# Side-chain changes in a nanobody designed against arsenate reductase

The target is arsenate reductase (glutaredoxin) from Bacteroidota: MIIYYNPRCSKCREAKELLEDNKCDFEIRDYLSIPPSKKEIKDLLDKLGVLAYDIIRKKESLFLEKYSDKKYTNTQWIKILSENPILMERPIVVDGEKAVVGRPPVLILDLLNRSKRKK

The starting binder is a nanobody of 121 residues: QVQLQESGGGLVQPGGSLRLSCAASGFPVSDYLMSWVRQAPGEGREWVSTILRHGGRTYYADSVEGRFTIARDNVKNTLYLLMDSLKSDDTAVYYCARPGDYGTKLPFGYWGQGTQVTVSS

Predicted structure:
């Protein structure tokens, strides 16, 4: 598991605690310090099953000032997210080929116990 | 097809109790994380409670912890919310919700039509 994590975000801290309480092994992705590439964002969107616009933090001042009245393609929004990681919604938890936006944080627990009857 | 139908809402006095029901069809409730979410007039949706798949571990928002109980009946394929010690701040439309698969723009992809709970003296 990988968690896209901002320590200043209370929902990120709650999500991390939920993973710990459920004995999950996971890695922290510090996406603000090391911005994700366009490829990483595209792969993340495929696992989420959404478009880049769907994971934009639309109340962020940067979005309201520069992007809110503009129409862009999904490829262009991916580029905008890679250049402006503050715009990306968090937390996001990735487990294999699936990902979940943790809003509310308990939704990340949907990744648990999926393959209980096989393997 | 996935369908959720809430019921059991009504008008109650402060300190009263209600039990909400959510009849599910198109999927077994035991296989999914199931949630209650509420929306007061003029406000956004607020998460209330969640029950995990299989093991039945439960989680509550701070505002309802100790007063509300989430449960499910896998035989009846039904989710419940038992609400005790109701306050005026609990007045809202209550929805049961399931996570979406793909292409869902909301935190919860499938919702019922909701049931109104009104707490007033």
């Amino acid at each position: 598991m990988i968690i896209y994590y901002n320590p200043r975000c209370s929902k990120c801290r709650e999500a991390k605690e939920l993973l710990e309480d459920n004995k999950c092994d996971f890695e922290i992705r510090d996406y603000l310090s090391i911005p994700p590439s366009k490829k990483e964002i595209k792969d993340l969107l495929d696992k989420l099953g959404v478009l880049a616009y769907d994971i934009i933090r639309k109340k962020e001042s940067l979005f309201l000032e520069k992007y809110s009245d503009k129409k862009y393609t999904n490829t262009q929004w991916i580029k905008i997210l890679s250049e402006n990681p503050i715009l990306m919604e968090r937390p996001i938890v990735v487990d294999g080929e699936k990902a979940v936006v943790g809003r509310p944080p308990v939704l990340i627990l949907d990744l648990l116990n999926r393959s209980k009857r096989k393997k | 097809q996935v369908q959720l139908q809430e019921s059991g809402g009504g008008l109650v006095q402060p300190g009263g109790s209600l039990r909400l029901s959510c009849a599910a069809s198109g999927f077994p409730v035991s296989d999914y994380l199931m949630s209650w979410v509420r929306q007061a007039p003029g406000e956004g949706r607020e998460w209330v409670s969640t029950i995990l798949r299989h093991g039945g571990r439960t989680y509550y928002a701070d505002s309802v912890e100790g007063r509300f109980t989430i449960a499910r009946d896998n035989v009846k394929n039904t989710l419940y919310l038992l609400m005790d010690s109701l306050k005026s701040d609990d007045t809202a439309v209550y929805y049961c919700a399931r996570p979406g698969d793909y292409g869902t723009k909301l935190p919860f992809g499938y919702w019922g039509q909701g049931t109104q709970v009104t707490v007033s003296s």

The site centres on the target's stretch from Pro104 to Asp110, where the hydrophobic Val106, Leu107 and Leu109 lie on a helix beside the acidic Asp110. The nanobody meets it with all three binding loops (CDR1, CDR2 and CDR3) and with framework residue Trp47. Residues are numbered sequentially along each chain, with no antibody numbering scheme.

Every structure and binding outcome here is computed rather than measured. Each variant makes one change to the current lead, the best design so far, and is compared with it.

## 1. Proline 99 to isoleucine

Q: Is the target predicted to be bound less tightly after changing proline 99 to isoleucine?

A: Yes, far less tightly. Pro99 in CDR3 rests against the target's Asp110, and with isoleucine the binder has no reliable placement. The branched side chain may need more room than this spot offers.

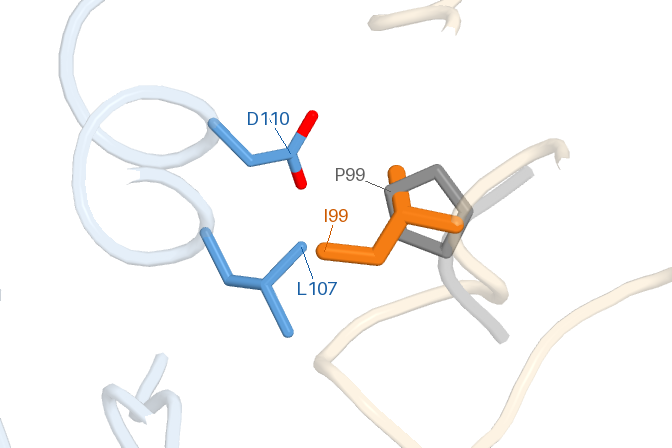
Proline 99 to isoleucine near target Leu107 and Asp110, with the old side chain gray, the new one orange and target residues blue. Here and below, any dashes link polar atoms that lie close in one sampled model; the discussion ignores those that don't recur across predictions.

## 2. Glycine 55 to lysine

Q: If we change glycine 55 to lysine, does the modelled binder hold onto the target any differently?

A: Yes, it is predicted to hold on far better, and this variant becomes the current lead. Neither residue at this CDR2 position keeps a steady contact with the target. The binder's Tyr59 gains a hydrogen bond to target Asn22, but the contacts do not clearly explain so large a gain.

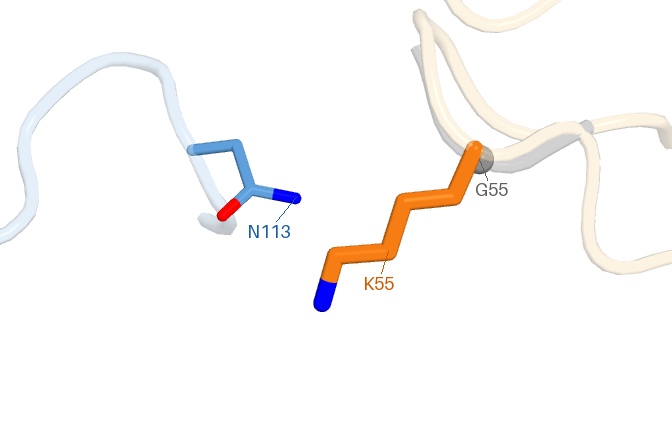
Glycine 55 to lysine, shown with target Asn113.

## 3. Threonine 50 to tryptophan

Q: Is changing threonine 50 to tryptophan expected to increase affinity for the target?

A: No, a large decrease is expected. Thr50 in CDR2 sits against the target's Val106, while the tryptophan variant yields no trustworthy pose. This suggests a close fit that the large ring cannot reproduce.

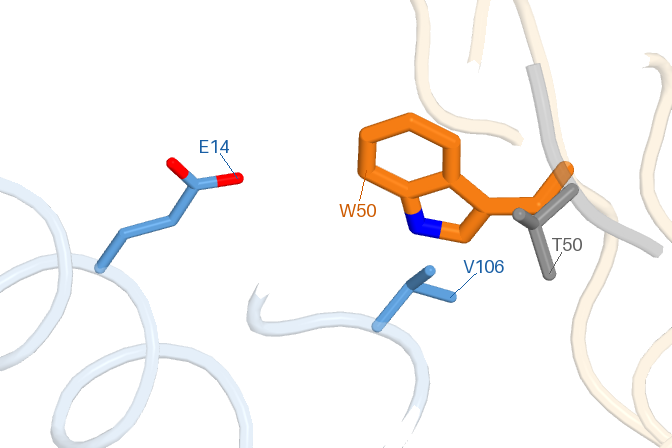
Threonine 50 to tryptophan, with target Glu14 and Val106.

## 4. Arginine 53 to tryptophan

Q: Would changing arginine 53 to tryptophan leave predicted binding any different from the current lead's?

A: Yes, it is predicted to be stronger, and the change is carried forward with Lys55. Arg53 in CDR2 forms a salt bridge with target Asp110 and hydrogen bonds to the backbone of Asp110 and Leu112, but it also lies near the target's positively charged Arg114. Tryptophan instead lies against target Leu109, Leu112 and Asn113.

Elsewhere, binder Asp31 gains a backbone hydrogen bond to target Asn113 and binder Tyr32 meets target Lys116, while Tyr59 loses its bond to target Asn22. Covering hydrophobic surface and relieving charge repulsion probably outweigh the lost polar bonds.

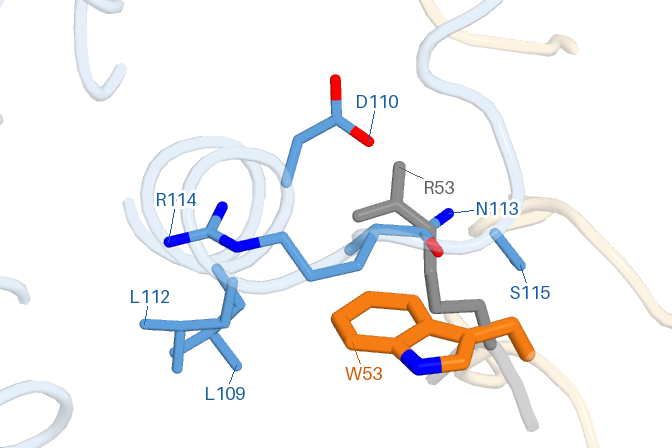
Arginine 53 to tryptophan, with target Leu109, Asp110, Leu112, Asn113 and Arg114.

## 5. Leucine 33 to glutamate

Q: What does changing leucine 33 to glutamate do to the modelled interaction?

A: It loosens the predicted interaction greatly. Leu33 in CDR1 touches the target's Leu107 and Asp110, and with glutamate no dependable pose emerges. A negative charge is probably unwelcome between a hydrophobic side chain and another acid.

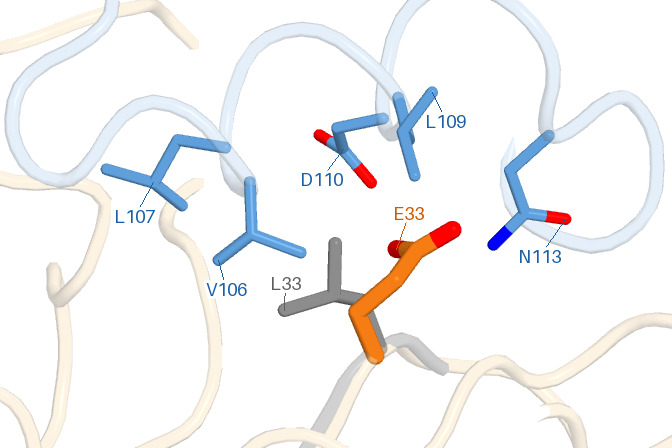
Leucine 33 to glutamate, laid onto the earlier design's pose, with target Leu107, Leu109 and Asp110.

## 6. Tyrosine 32 to lysine

Q: Will the target be bound less tightly, by prediction, after changing tyrosine 32 to lysine?

A: Yes, much less tightly in the model. Tyr32 in CDR1 lies against target Lys116, whereas the new lysine only grazes target Asn113. The binder's Trp53 also loses its packing on Leu109, Leu112 and Asn113, suggesting that the tyrosine ring helps seat the neighbouring loop.

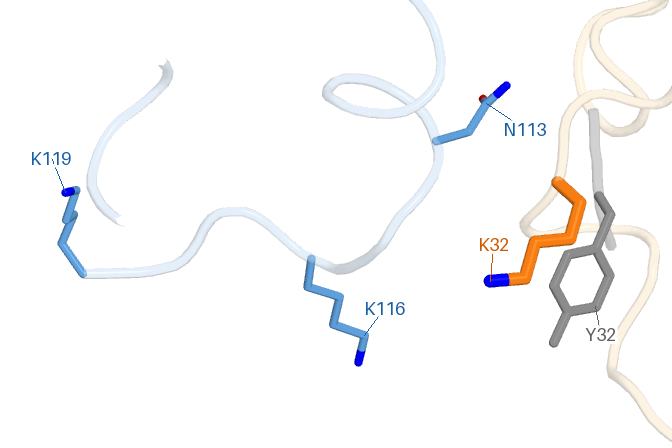
Tyrosine 32 to lysine, with target Asn113, Lys116 and Lys119.

## 7. Tyrosine 32 to asparagine

Q: If we swap in the tyrosine 32 to asparagine variant, does the binder's predicted hold change?

A: Yes, it is expected to lose much of its hold. Asparagine gives up the contact with target Lys116 and just brushes Asn113. The binder shifts, its Asp31 loses the bond to target Asn113, and its Trp53 leaves target Leu109 and Leu112. Since a neutral replacement also fares badly, the missing ring is a likelier cause than charge.

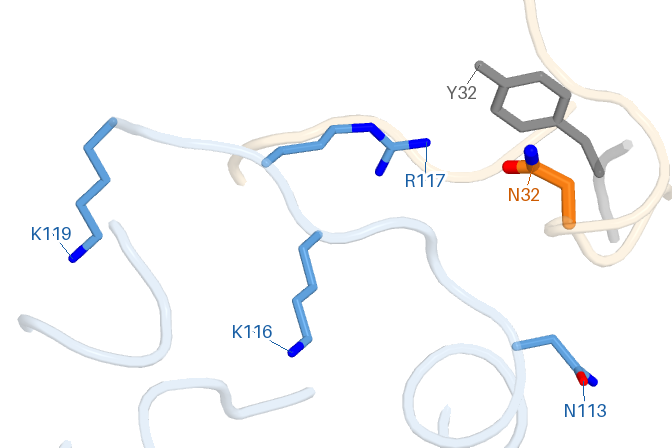
Tyrosine 32 to asparagine, with target Asn113, Lys116, Arg117 and Lys119.

## 8. Lysine 105 to asparagine

Q: Is changing lysine 105 to asparagine expected to raise the binder's affinity?

A: No, little change is expected, and Lys105 stays. This CDR3 lysine forms a salt bridge with target Asp54, while asparagine makes only a glancing contact with target Leu48. The bridge may be worth little, or a new contact between binder Leu106 and target Val50 may offset its loss.

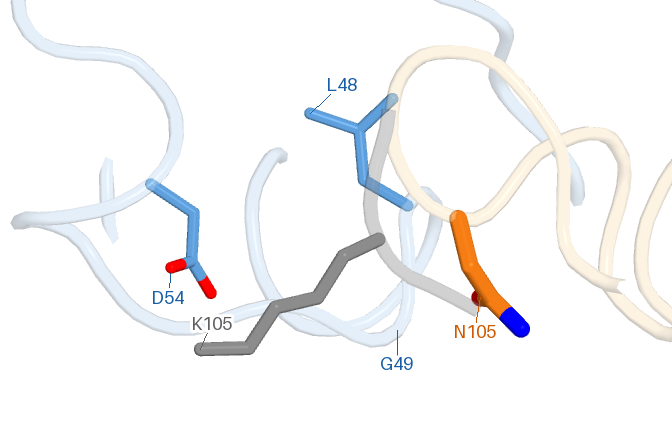
Lysine 105 to asparagine, with target Leu48, Gly49 and Asp54.

## 9. Threonine 50 to valine

Q: Would changing threonine 50 to valine make the modelled binder bind differently from the current lead?

A: Yes, far weaker binding is predicted. Valine touches target Val106 just as threonine does. Binder Tyr59 and Leu106 lose their respective contacts with target Leu18 and Val101, although Trp53 gains one with target Asp110. The two side chains are similar in size, so threonine's hydroxyl may matter, but no contact shows how.

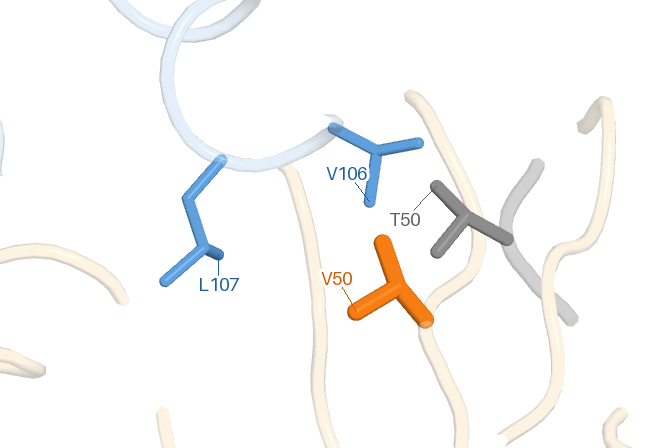
Threonine 50 to valine, with target Val106 and Leu107.

## 10. Tryptophan 53 to threonine

Q: How does changing tryptophan 53 to threonine affect the computed interaction?

A: It is predicted to loosen sharply. Where tryptophan covers target Leu109, Leu112 and Asn113, threonine scarcely reaches Asn113. The pose moves, and binder Asp31 and Tyr32 lose their links to target Asn113 and Lys116. Threonine appears too small to span this patch.

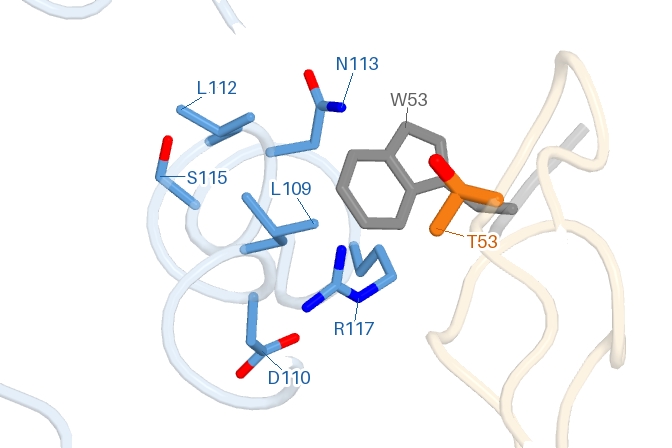
Tryptophan 53 to threonine, with target Leu109, Leu112 and Asn113.

## 11. Proline 99 to histidine

Q: Should we expect the target to be bound less tightly after changing proline 99 to histidine?

A: Yes, far less tightly by prediction. Proline fits against target Leu107 and Asp110. Histidine forms a hydrogen bond to Asp110, but the binder moves: its Tyr32 trades target Lys116 for Arg114, and its Trp53 reaches target Arg117. Binder Asp31 loses its bond to target Asn113, and Leu33 parts from target Leu107. As with isoleucine, extra bulk seems to disturb the fit.

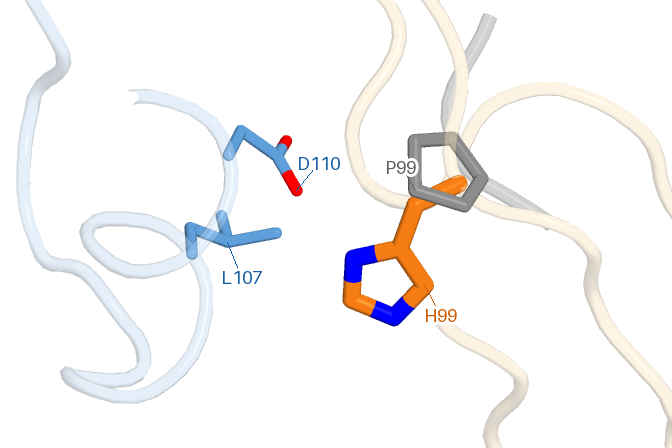
Proline 99 to histidine, with the old binder laid onto the new pose beside target Leu107 and Asp110.

## 12. Phenylalanine 108 to valine

Q: If we change phenylalanine 108 to valine, is the binder predicted to hold on any differently?

A: Yes, its predicted hold is far weaker. Phe108 in CDR3 presses against the target's Pro104 and Leu107. Valine keeps no lasting contact with the target, and the pose shifts. Though hydrophobic, it is probably too short to reach this surface.

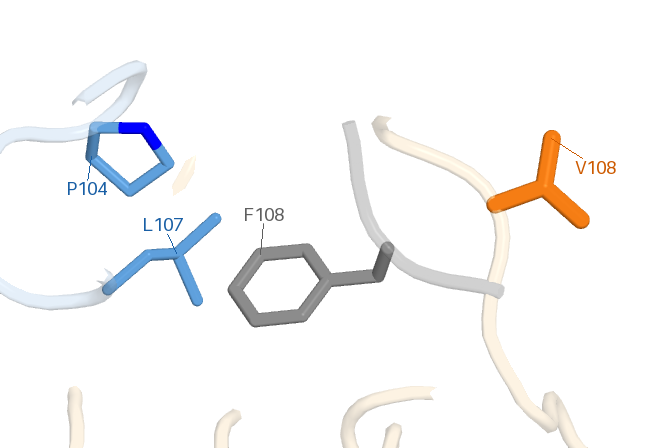
Phenylalanine 108 to valine, with target Pro104 and Leu107.

## 13. Proline 107 to glycine

Q: Is changing proline 107 to glycine expected to increase affinity?

A: Yes, an increase is expected, and this variant becomes the current lead. The binder's Pro107 in CDR3 only skims target Arg103 and Leu107, and glycine likewise skims Leu107. The gains lie nearby: binder Tyr102 meets target Lys98, and binder Leu106 meets target Val50 and Asp54, although Leu33 loses target Leu107. A more flexible backbone may let the loop settle against the target.

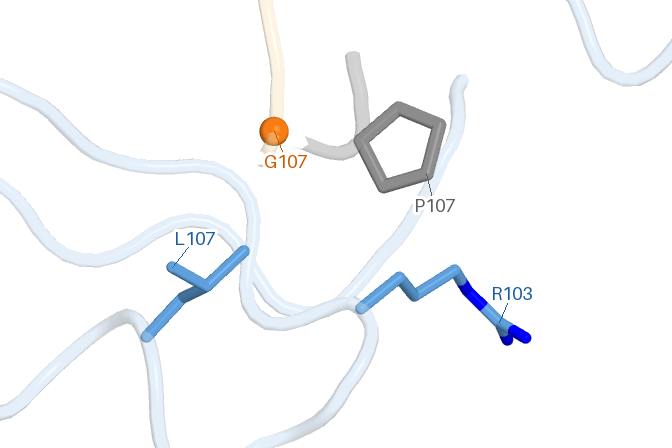
Proline 107 to glycine, with target Arg103 and Leu107.

## 14. Proline 99 to alanine

Q: Would changing proline 99 to alanine alter predicted binding relative to the current lead?

A: No, it is predicted to be essentially the same, and Pro99 stays. Alanine keeps the contact with target Asp110 but not Leu107, which binder Leu33 now touches. Binder Trp53 gains target Asp110, while Asp31 loses target Ser115. Set beside isoleucine and histidine, this suggests that compactness matters more here than proline's ring.

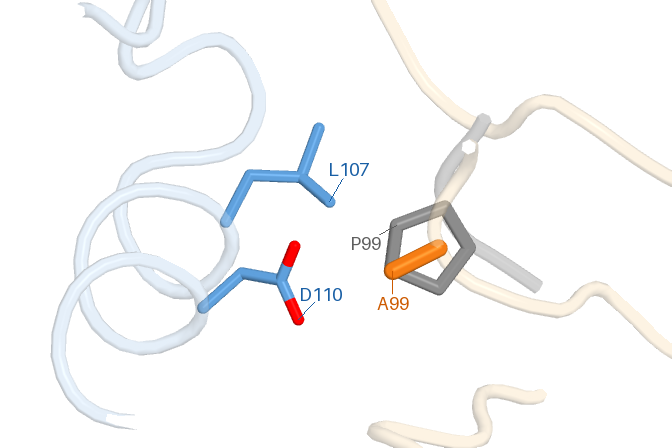
Proline 99 to alanine, with target Leu107 and Asp110.

## 15. Phenylalanine 108 to methionine

Q: What is changing phenylalanine 108 to methionine predicted to do to the interaction?

A: It loosens the modelled interaction. Methionine retains target Leu107 but misses Pro104. Binder Leu33 trades target Leu109 for Leu107, and binder Asp31 gains a backbone hydrogen bond to target Ser115. A long, flexible side chain seems to replace the ring only in part.

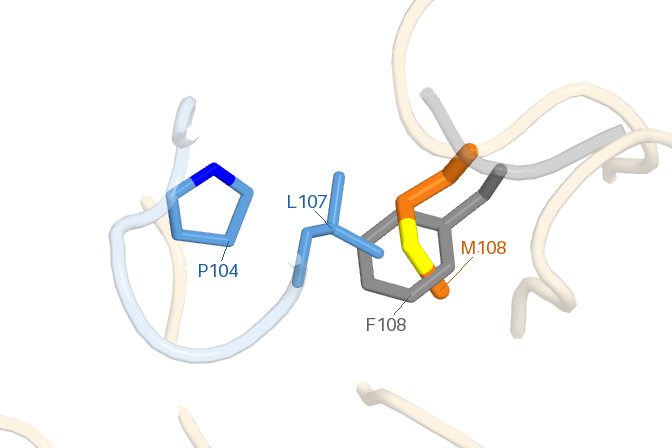
Phenylalanine 108 to methionine, with target Pro104 and Leu107.

## 16. Leucine 33 to aspartate

Q: Will the modelled target be bound less tightly after changing leucine 33 to aspartate?

A: Yes, a large loss is predicted. In the current lead, Leu33 rests on target Leu109 and Asp110, and the aspartate variant finds no convincing placement. As with glutamate, lost hydrophobic contact and repulsion from Asp110 are the likely causes.

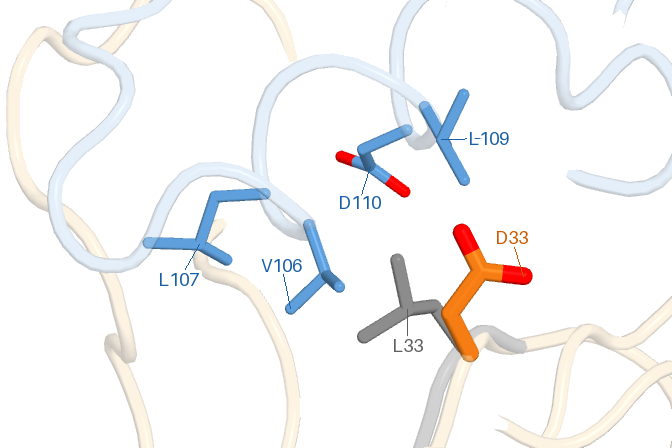
Leucine 33 to aspartate, laid onto the earlier design's pose, with target Leu107, Leu109 and Asp110.

## 17. Threonine 50 to tyrosine

Q: If we swap in the threonine 50 to tyrosine variant, does the computed hold on the target differ?

A: Yes, it is predicted to be far weaker. Threonine's contact with target Val106 gives way to a complex that cannot be modelled with confidence. Crowding may contribute, but the valine result suggests that this position depends on threonine's chemistry as well as its size.

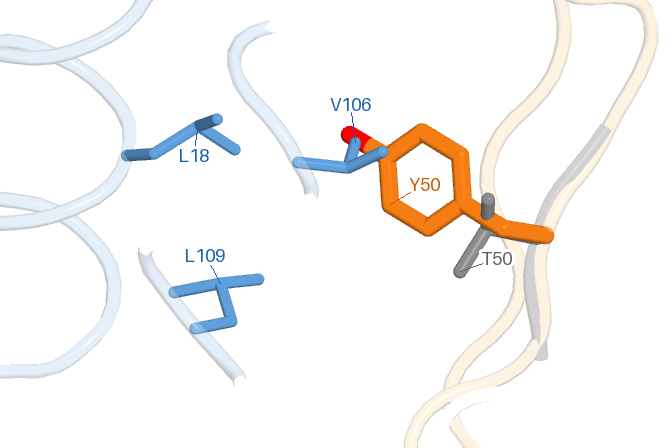
Threonine 50 to tyrosine, laid onto the earlier design's pose, with target Leu18, Val106 and Leu109.

## 18. Tyrosine 102 to glutamine

Q: Is higher affinity expected from changing tyrosine 102 to glutamine?

A: No, about the same affinity is expected, and Tyr102 stays. This CDR3 tyrosine touches target Lys98, Val100, Leu111 and Lys116 and hydrogen bonds to the backbone of Asp110. Glutamine bonds to the backbone of target Lys47 instead. At target Ser115, binder Asp31 exchanges packing for a backbone hydrogen bond, and binder His54 loses its bond. The contacts do not explain why so much packing can be spared.

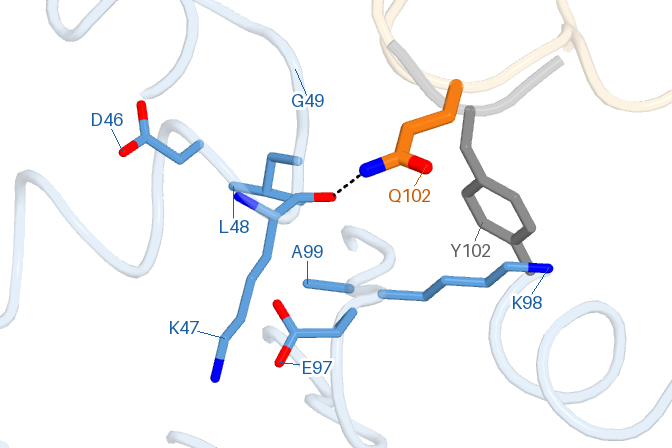
Tyrosine 102 to glutamine, with target Lys47, Leu48 and Lys98.

## What this target wants from a binder

The best design overall is variant 13: QVQLQESGGGLVQPGGSLRLSCAASGFPVSDYLMSWVRQAPGEGREWVSTILWHKGRTYYADSVEGRFTIARDNVKNTLYLLMDSLKSDDTAVYYCARPGDYGTKLGFGYWGQGTQVTVSS

It combines glycine 55 to lysine, arginine 53 to tryptophan and proline 107 to glycine. It is predicted to bind far better than the start, with a confidently modelled interface.

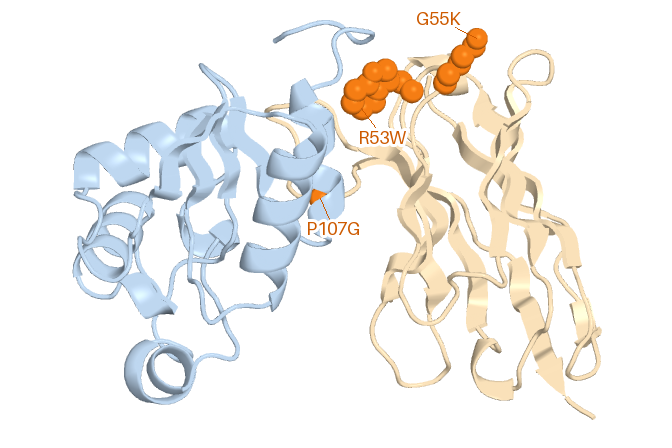
The whole final complex, with the target pale blue, the binder pale orange and side chains that differ from the start as orange spheres.

The predictions favor hydrophobic and aromatic cover for the target's stretch from Pro104 to Lys116. On the binder, that means Phe108 against target Pro104 and Leu107, Leu33 against Leu109 and Asp110, Trp53 across Leu109, Leu112 and Asn113, and Tyr32 beside Lys116. Binder Trp47, Leu52 and Tyr59 also line this surface, though no variant tests them.

Among the residues tried, the predictions prefer threonine at binder position 50 and a compact proline or alanine at 99. They also favor Lys55 and Gly107, which seem to act indirectly. Positions 102 and 105 each tolerate the polar amide tried there.

The changes to avoid, by these predictions, are acids at binder position 33, bulky side chains at 99, large rings or even valine at 50, and loss of the aromatic rings at 32, 53 and 108.